The minibinder covered a helical surface of its target, an antibiotic biosynthesis monooxygenase from Pseudomonadota. On this surface, nonpolar alanine, proline, isoleucine and leucine side chains lay among glutamines and acidic residues. Nothing was measured in the laboratory: the structures were modelled, and each effect was judged from the computed interface.

Target sequence: MIREIAQLVIYPSKEAEFLQAVGQAVPIFQAAEGCHGMSLERVIETPGMYRLHVLWETLEAHTETFRNSDGFQEWRALAGPFFTQAPSVDHSEPVVPGFGA

Starting binder, 80 residues: GLAPGSPEFRQQVKNFAEVARHTFRKDPAKADALIRFIRELGSELTFADLLLIKRAAKGARSPGEIRALFERRVAEVRRQ

A model of the two together, with the target as the first chain:
């Protein structure tokens, strides 16, 4: 299981509209092949900054399959208008299970 | 569903319009029909319903076929 983290920067005055658009994107990720989870977190220290977390079966499920899908285009059309800069995206894998959610 | 005339419904229509215009960028009349019918018929539908209708609209040959997709899904939702 691979975790995608995308840092999204938006105008803080657009938060309500942005959150609605991201909520409306949930079914896009639910339908995405190899997607096992999706959520959005607000960065407490930095107004206007958010972290999109997406769980992928493999790195390629995100970087190949999703990127070439209708779902990616739908996501970009919904959320893209809110971005003040290109998202910063990386991927990680679990190495110490720890505990909790 | 969202109340007609609410800010939330207006935002849903705006968000769907962006998605529909992107999908049907080579057929703007189809995008326009989708946007018209969400305003008329879409208040009881979730965004998931709207995405399914948009995807089914790829095969639609007329605005009447697009309207029928909305009407069928609204009828299904009302039976739940």

In the starting model, binder helix 1 ran from target E17 and Q20, past Q24 and L78, to Q73. Binder helix 3 rested on target Q24, P27, I28 and L78 and directed basic side chains at D70 and E74. Each round was compared with the baseline, the best design up to that point.

## Round 1: E18I/L51N

E18I/L51N was predicted to impair binding. Binder E18 had only grazed target A77, whereas L51 had packed against target I28, and the variant could not be placed reliably on the target. A polar asparagine may have suited the nonpolar I28 poorly, although neither substitution was tested alone. The starting design remained the baseline.

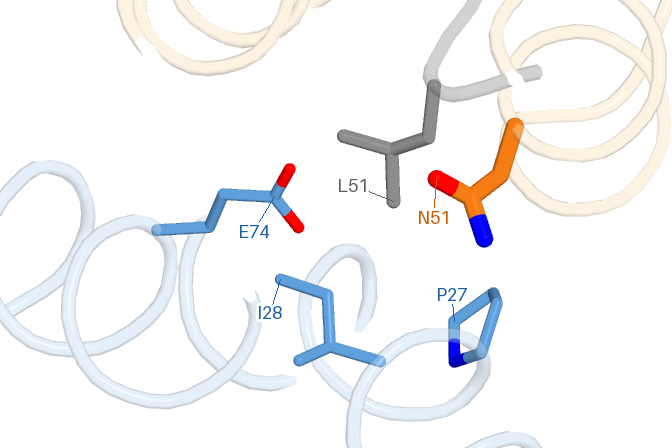
L51N near target P27, I28 and E74, with the old side chain in gray, the new one in orange and target residues in blue. Each close-up shows one of several predicted models, with close polar atoms joined by dashes; the discussion ignores those that don't recur across predictions.

## Round 2: V19L/K54Q

The pair V19L/K54Q was expected to reduce affinity and was discarded. Binder V19 had rested against target E74 and L78, while K54 had formed a salt bridge with E74. The variant's binding mode was uncertain. Neutral glutamine could not preserve the charge pairing, which offered one explanation, but crowding by the larger leucine was also possible.

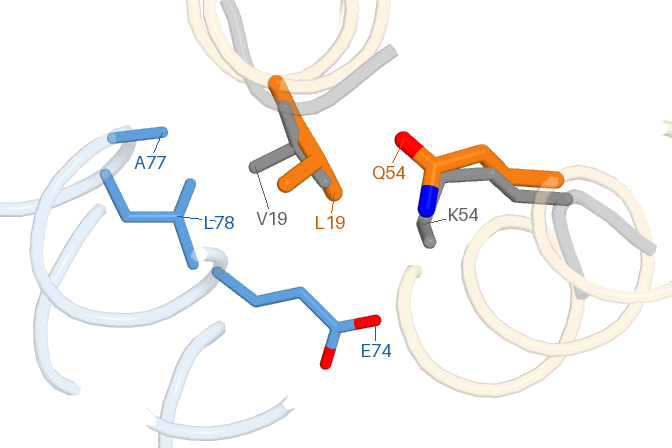
V19L/K54Q beside target E74, A77 and L78.

## Round 3: E8S/R55Y

Together, E8S/R55Y were predicted to be deleterious, leaving the baseline unchanged. Binder E8 had made a backbone hydrogen bond with target Q20, and R55 a salt bridge with target E74. Removing a positive charge opposite this acidic region was a plausible cost, but no dependable complex emerged to show the new contacts.

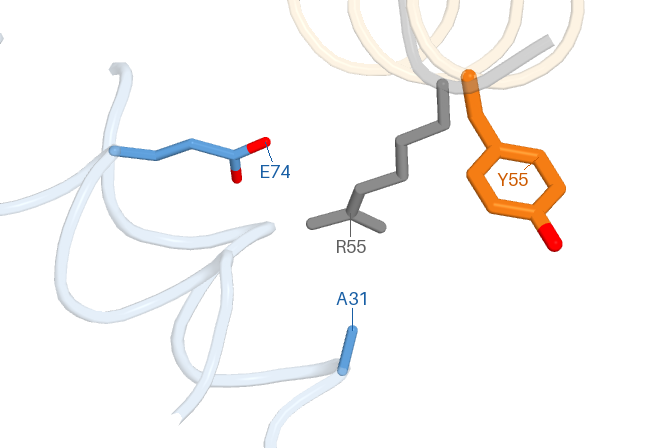
R55Y with target A31 and E74.

## Round 4: A48K/K54R

A48K/K54R, both in helix 3, were expected to hurt and were not kept. Binder A48 had sat against target P27, and K54 had paired with target E74; the variant's placement was unresolved. Since arginine retained the charge, the difficulty may have been its different shape, or a long lysine replacing the small alanine beside P27.

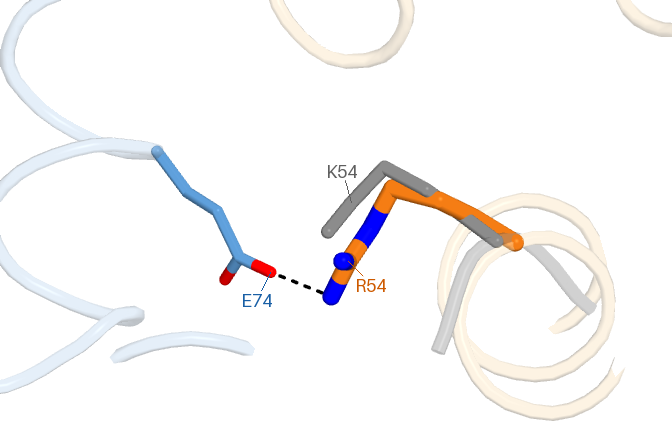
K54R opposite target E74.

## Round 5: Q11L

The single substitution Q11L was predicted to improve binding and entered the baseline. Both side chains packed from helix 1 against target E17 and Q20. Although these partners have polar tips, their methylene groups offer a nonpolar surface, which leucine probably covered at a lower desolvation cost than glutamine.

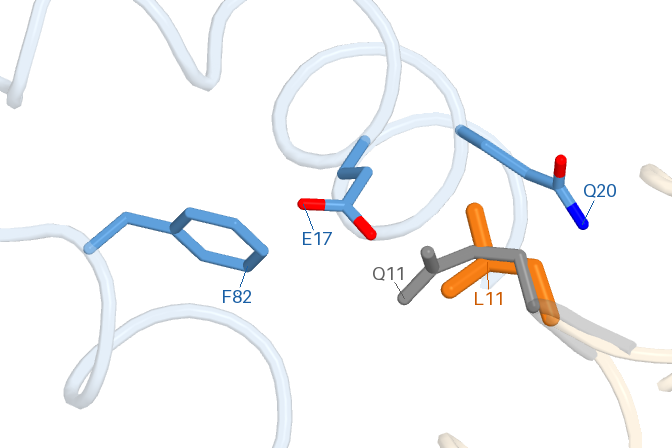
Q11L among target E17, Q20 and F82.

## Round 6: N15S/F47K

With N15S/F47K, affinity was expected to fall sharply, and the pair was rejected. Binder N15 had hydrogen-bonded to target Q24 and touched L78, while binder F47 had packed against the same residues. No trustworthy arrangement was found for the variant. Serine may have been too short for the hydrogen bond, and lysine a poor replacement for an aromatic ring beside L78.

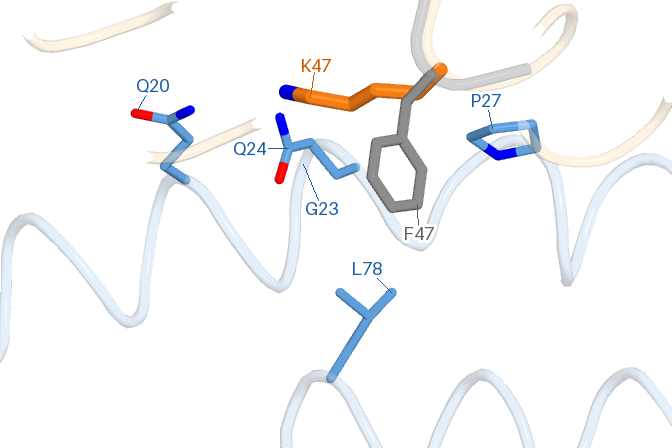
F47K, with the variant overlaid on the earlier design's pose, near target Q20, G23, Q24, P27 and L78.

## Round 7: I38A/T46D

I38A/T46D was predicted to be beneficial, and both substitutions were carried forward. Neither binder position 38, in helix 2, nor position 46, in a loop, made persistent contact with the target before or after, so contacts did not explain the gain. An indirect effect was conceivable, such as aspartate capping the start of helix 3.

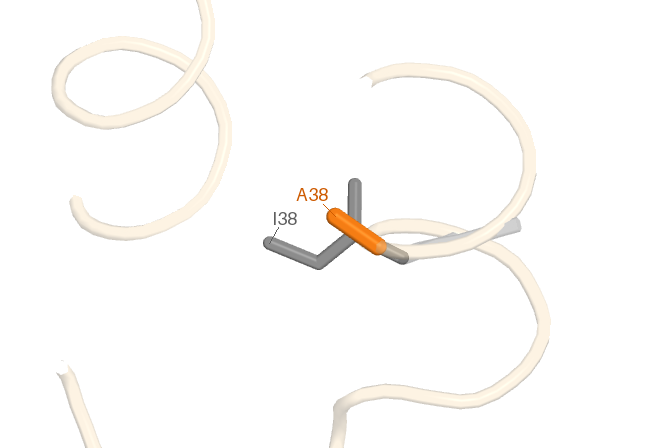
I38A, with no target residue near enough to be drawn.

## Round 8: V19I

V19I was predicted to be neutral, so valine stayed. Isoleucine packed from helix 1 against target E74 and L78 just as valine had. Both side chains are nonpolar and β-branched, and the extra carbon was apparently accommodated without adding anything useful.

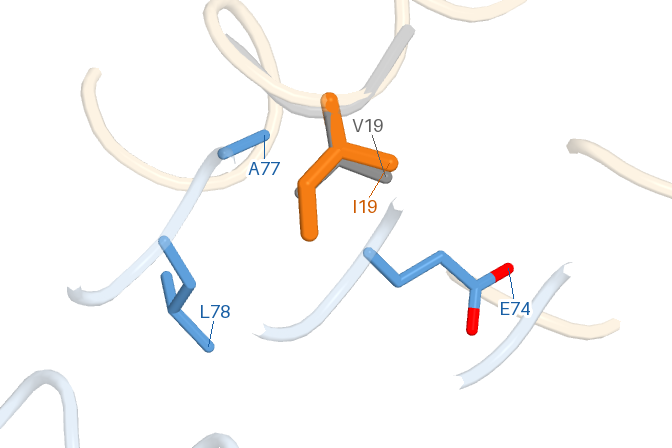
V19I facing target E74, A77 and L78.

## Round 9: L11Q/L34V

Introducing L11Q/L34V was expected to hurt, and the baseline kept both leucines. The restored binder Q11 still lay against target E17 and Q20, while position 34 in helix 2 had no lasting target contact in either form. The result agreed with the preference for leucine in round 5, though L34V may also have altered the binder's own packing.

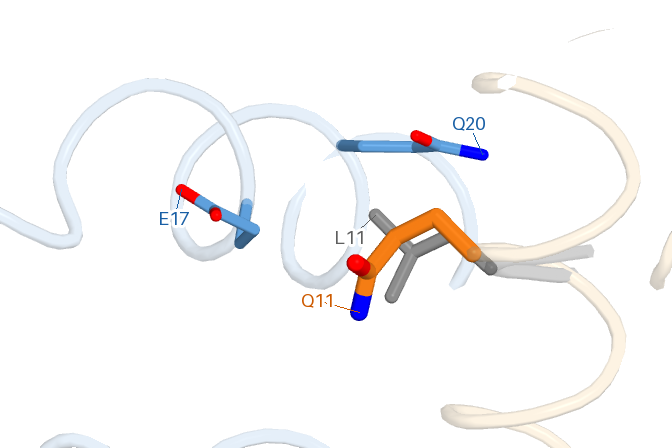
L11Q alongside target E17 and Q20.

## Round 10: F47S

On its own, F47S was predicted to impair binding severely and was dropped. Serine still touched target Q24 and formed a hydrogen bond to its backbone, but no longer reached L78. Elsewhere, binder Q12 exchanged its hydrogen bond to Q24 for one involving the backbone, and binder N15 gained packing against target A21 and Q24. These additions apparently could not replace the broad nonpolar face of phenylalanine.

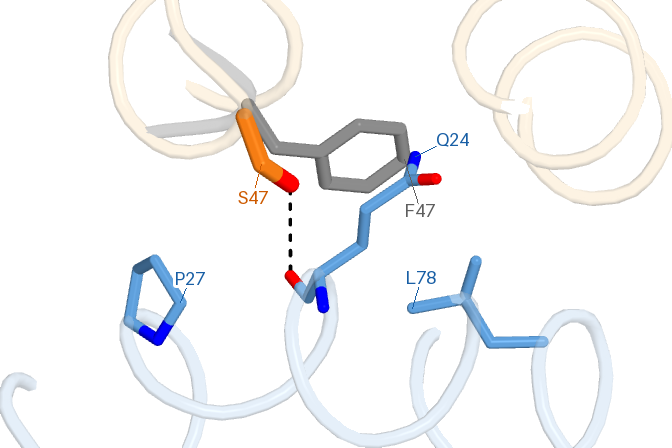
F47S near target Q24, P27 and L78.

## Round 11: E8T/L51F

E8T/L51F was expected to reduce affinity greatly and was not adopted. Binder T8 preserved the backbone hydrogen bond with target Q20. Binder F51 kept the contacts that leucine made in this baseline, with target I28 and E74, and added P27, but binder Q12 lost both its hydrogen bond and its packing with target Q24. The bulkier ring may have shifted the binder at the expense of helix 1, although its effect was not separated from that of E8T.

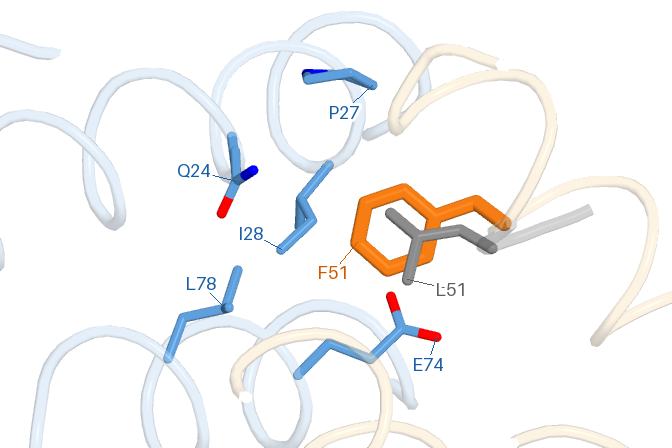
L51F amid target Q24, P27, I28, E74 and L78.

## Round 12: F47Y

The substitution F47Y was predicted to be strongly deleterious, and phenylalanine was retained. Binder F47 had lain against target Q24 and L78, whereas the tyrosine variant could not be positioned with confidence. The added hydroxyl may have lacked room or a hydrogen-bonding partner. Taken with F47S, this suggested that the site favored both bulk and a wholly nonpolar side chain.

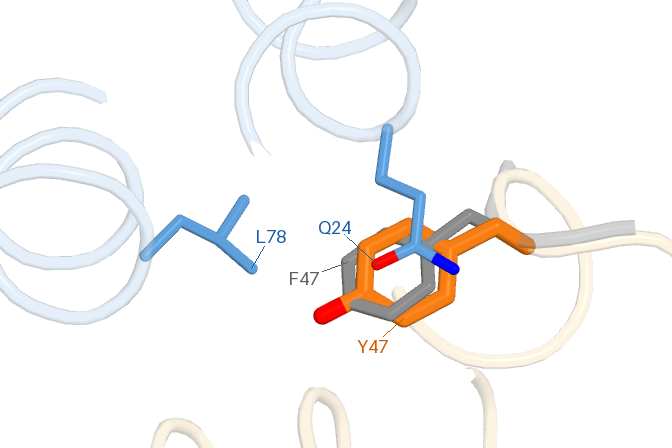
F47Y next to target Q24 and L78.

## Round 13: Q12T/N15Y

In helix 1, Q12T/N15Y was predicted to impair binding, so the baseline stood. Both original residues had hydrogen-bonded to target Q24. Threonine scarcely reached it, and tyrosine spread over target Q20, A21, Q24 and L78 without that bond. Binder H22 and R55 gained packing against target A77 and D70, respectively, but binder E8 lost its backbone bond with Q20, and L11 its contact with target E17. Broader packing seemingly did not compensate for the lost hydrogen bonds.

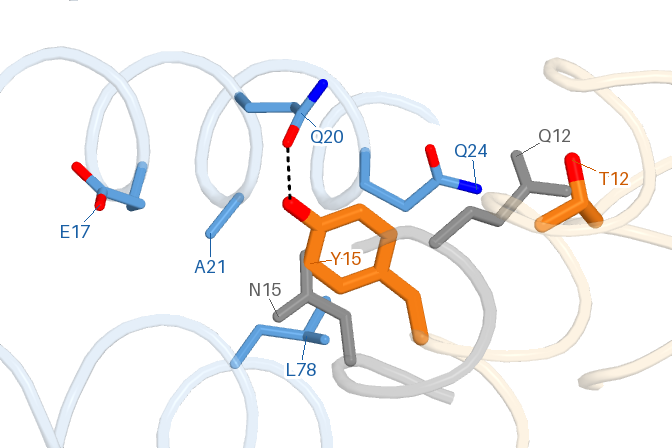
Q12T/N15Y with target E17, Q20, A21, Q24 and L78.

## Round 14: V19I/K26L

V19I/K26L was expected to leave affinity essentially unchanged and was not carried forward. Binder I19 again reproduced the contacts of valine with target E74 and L78. Loop position 26 did not consistently engage the target as either lysine or leucine, which fitted the lack of effect.

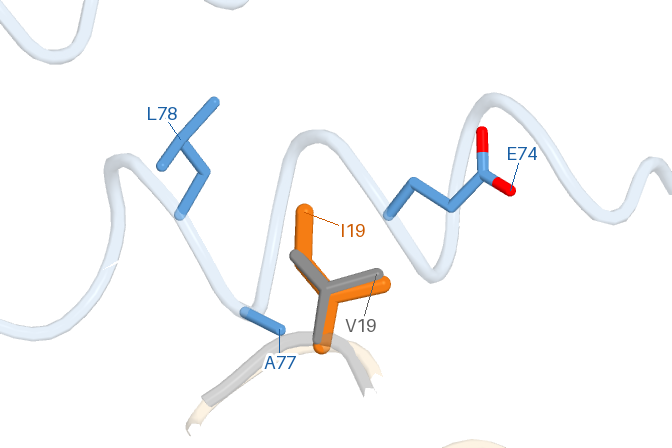
V19I beside target E74, A77 and L78.

## Round 15: A20S/H22D

A20S/H22D was expected to enhance affinity and became part of the baseline. Binder position 20 made no sustained target contact in either form. At position 22, also in helix 1, histidine had packed against and hydrogen-bonded to target Q73, whereas aspartate rested on target A77. The shorter side chain may have fitted this edge better, but the contacts gave no clear reason, and neither substitution could be credited alone.

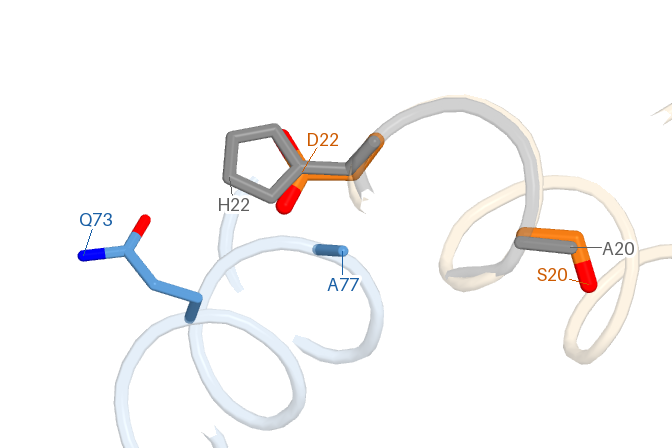
A20S/H22D with target Q73 and A77.

## Round 16: G5D/V19I

The combination G5D/V19I was predicted to be deleterious and was set aside. Binder loop position 5 had no stable target contact before or after, while I19 kept target E74 and L78 and added A77. The earlier neutrality of V19I pointed toward the loss of a flexible glycine, but isoleucine might also have behaved differently now that binder D22 lay against A77.

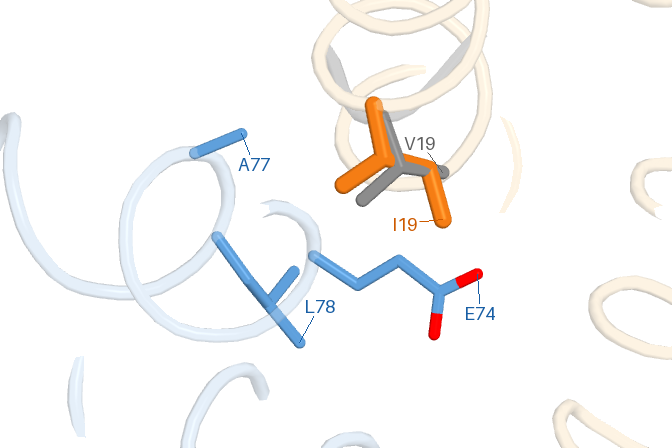
V19I against target E74, A77 and L78.

## The resulting design and the target's preferences

The best design was that of round 15, which carried Q11L/A20S/H22D/I38A/T46D. It was predicted to bind far better than the starting design, with a confidently modelled interface.

Final sequence: GLAPGSPEFRLQVKNFAEVSRDTFRKDPAKADALIRFARELGSELDFADLLLIKRAAKGARSPGEIRALFERRVAEVRRQ

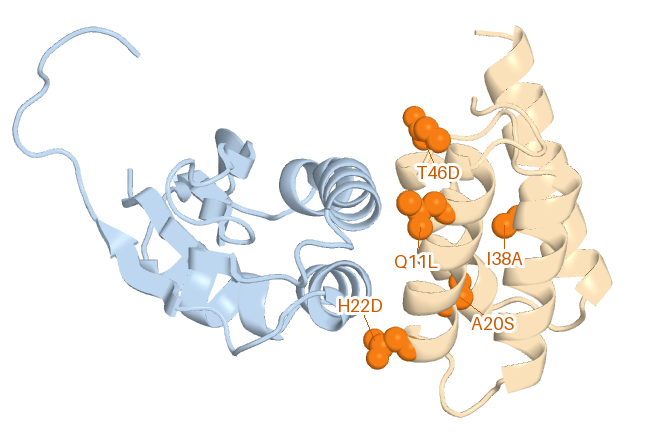
The whole final complex, with the target in pale blue, the binder in pale orange and side chains that differ from the start as orange spheres.

The predictions favored a closely fitted nonpolar center. The clearest preference was for binder F47 against target Q24 and L78, where both serine and tyrosine carried large penalties. Around it, the favored binder had valine at position 19 against L78, with isoleucine offering no gain, a small A48 against P27 and an aliphatic L51 against I28. Leucine was preferred to glutamine at position 11, over target E17 and Q20.

The favored polar contacts were hydrogen bonds from the amides of binder Q12 and N15 to target Q24, and salt bridges from binder K54 and R55 to target E74. Support for these, as for A48 and L51, came from paired substitutions and was less direct, while the gains from I38A/T46D and A20S/H22D remained unexplained. Overall, the predictions argued against polarity at position 47, extra bulk at 48 or 51, removing positive charge opposite E74, and trading the hydrogen bonds to Q24 for additional packing.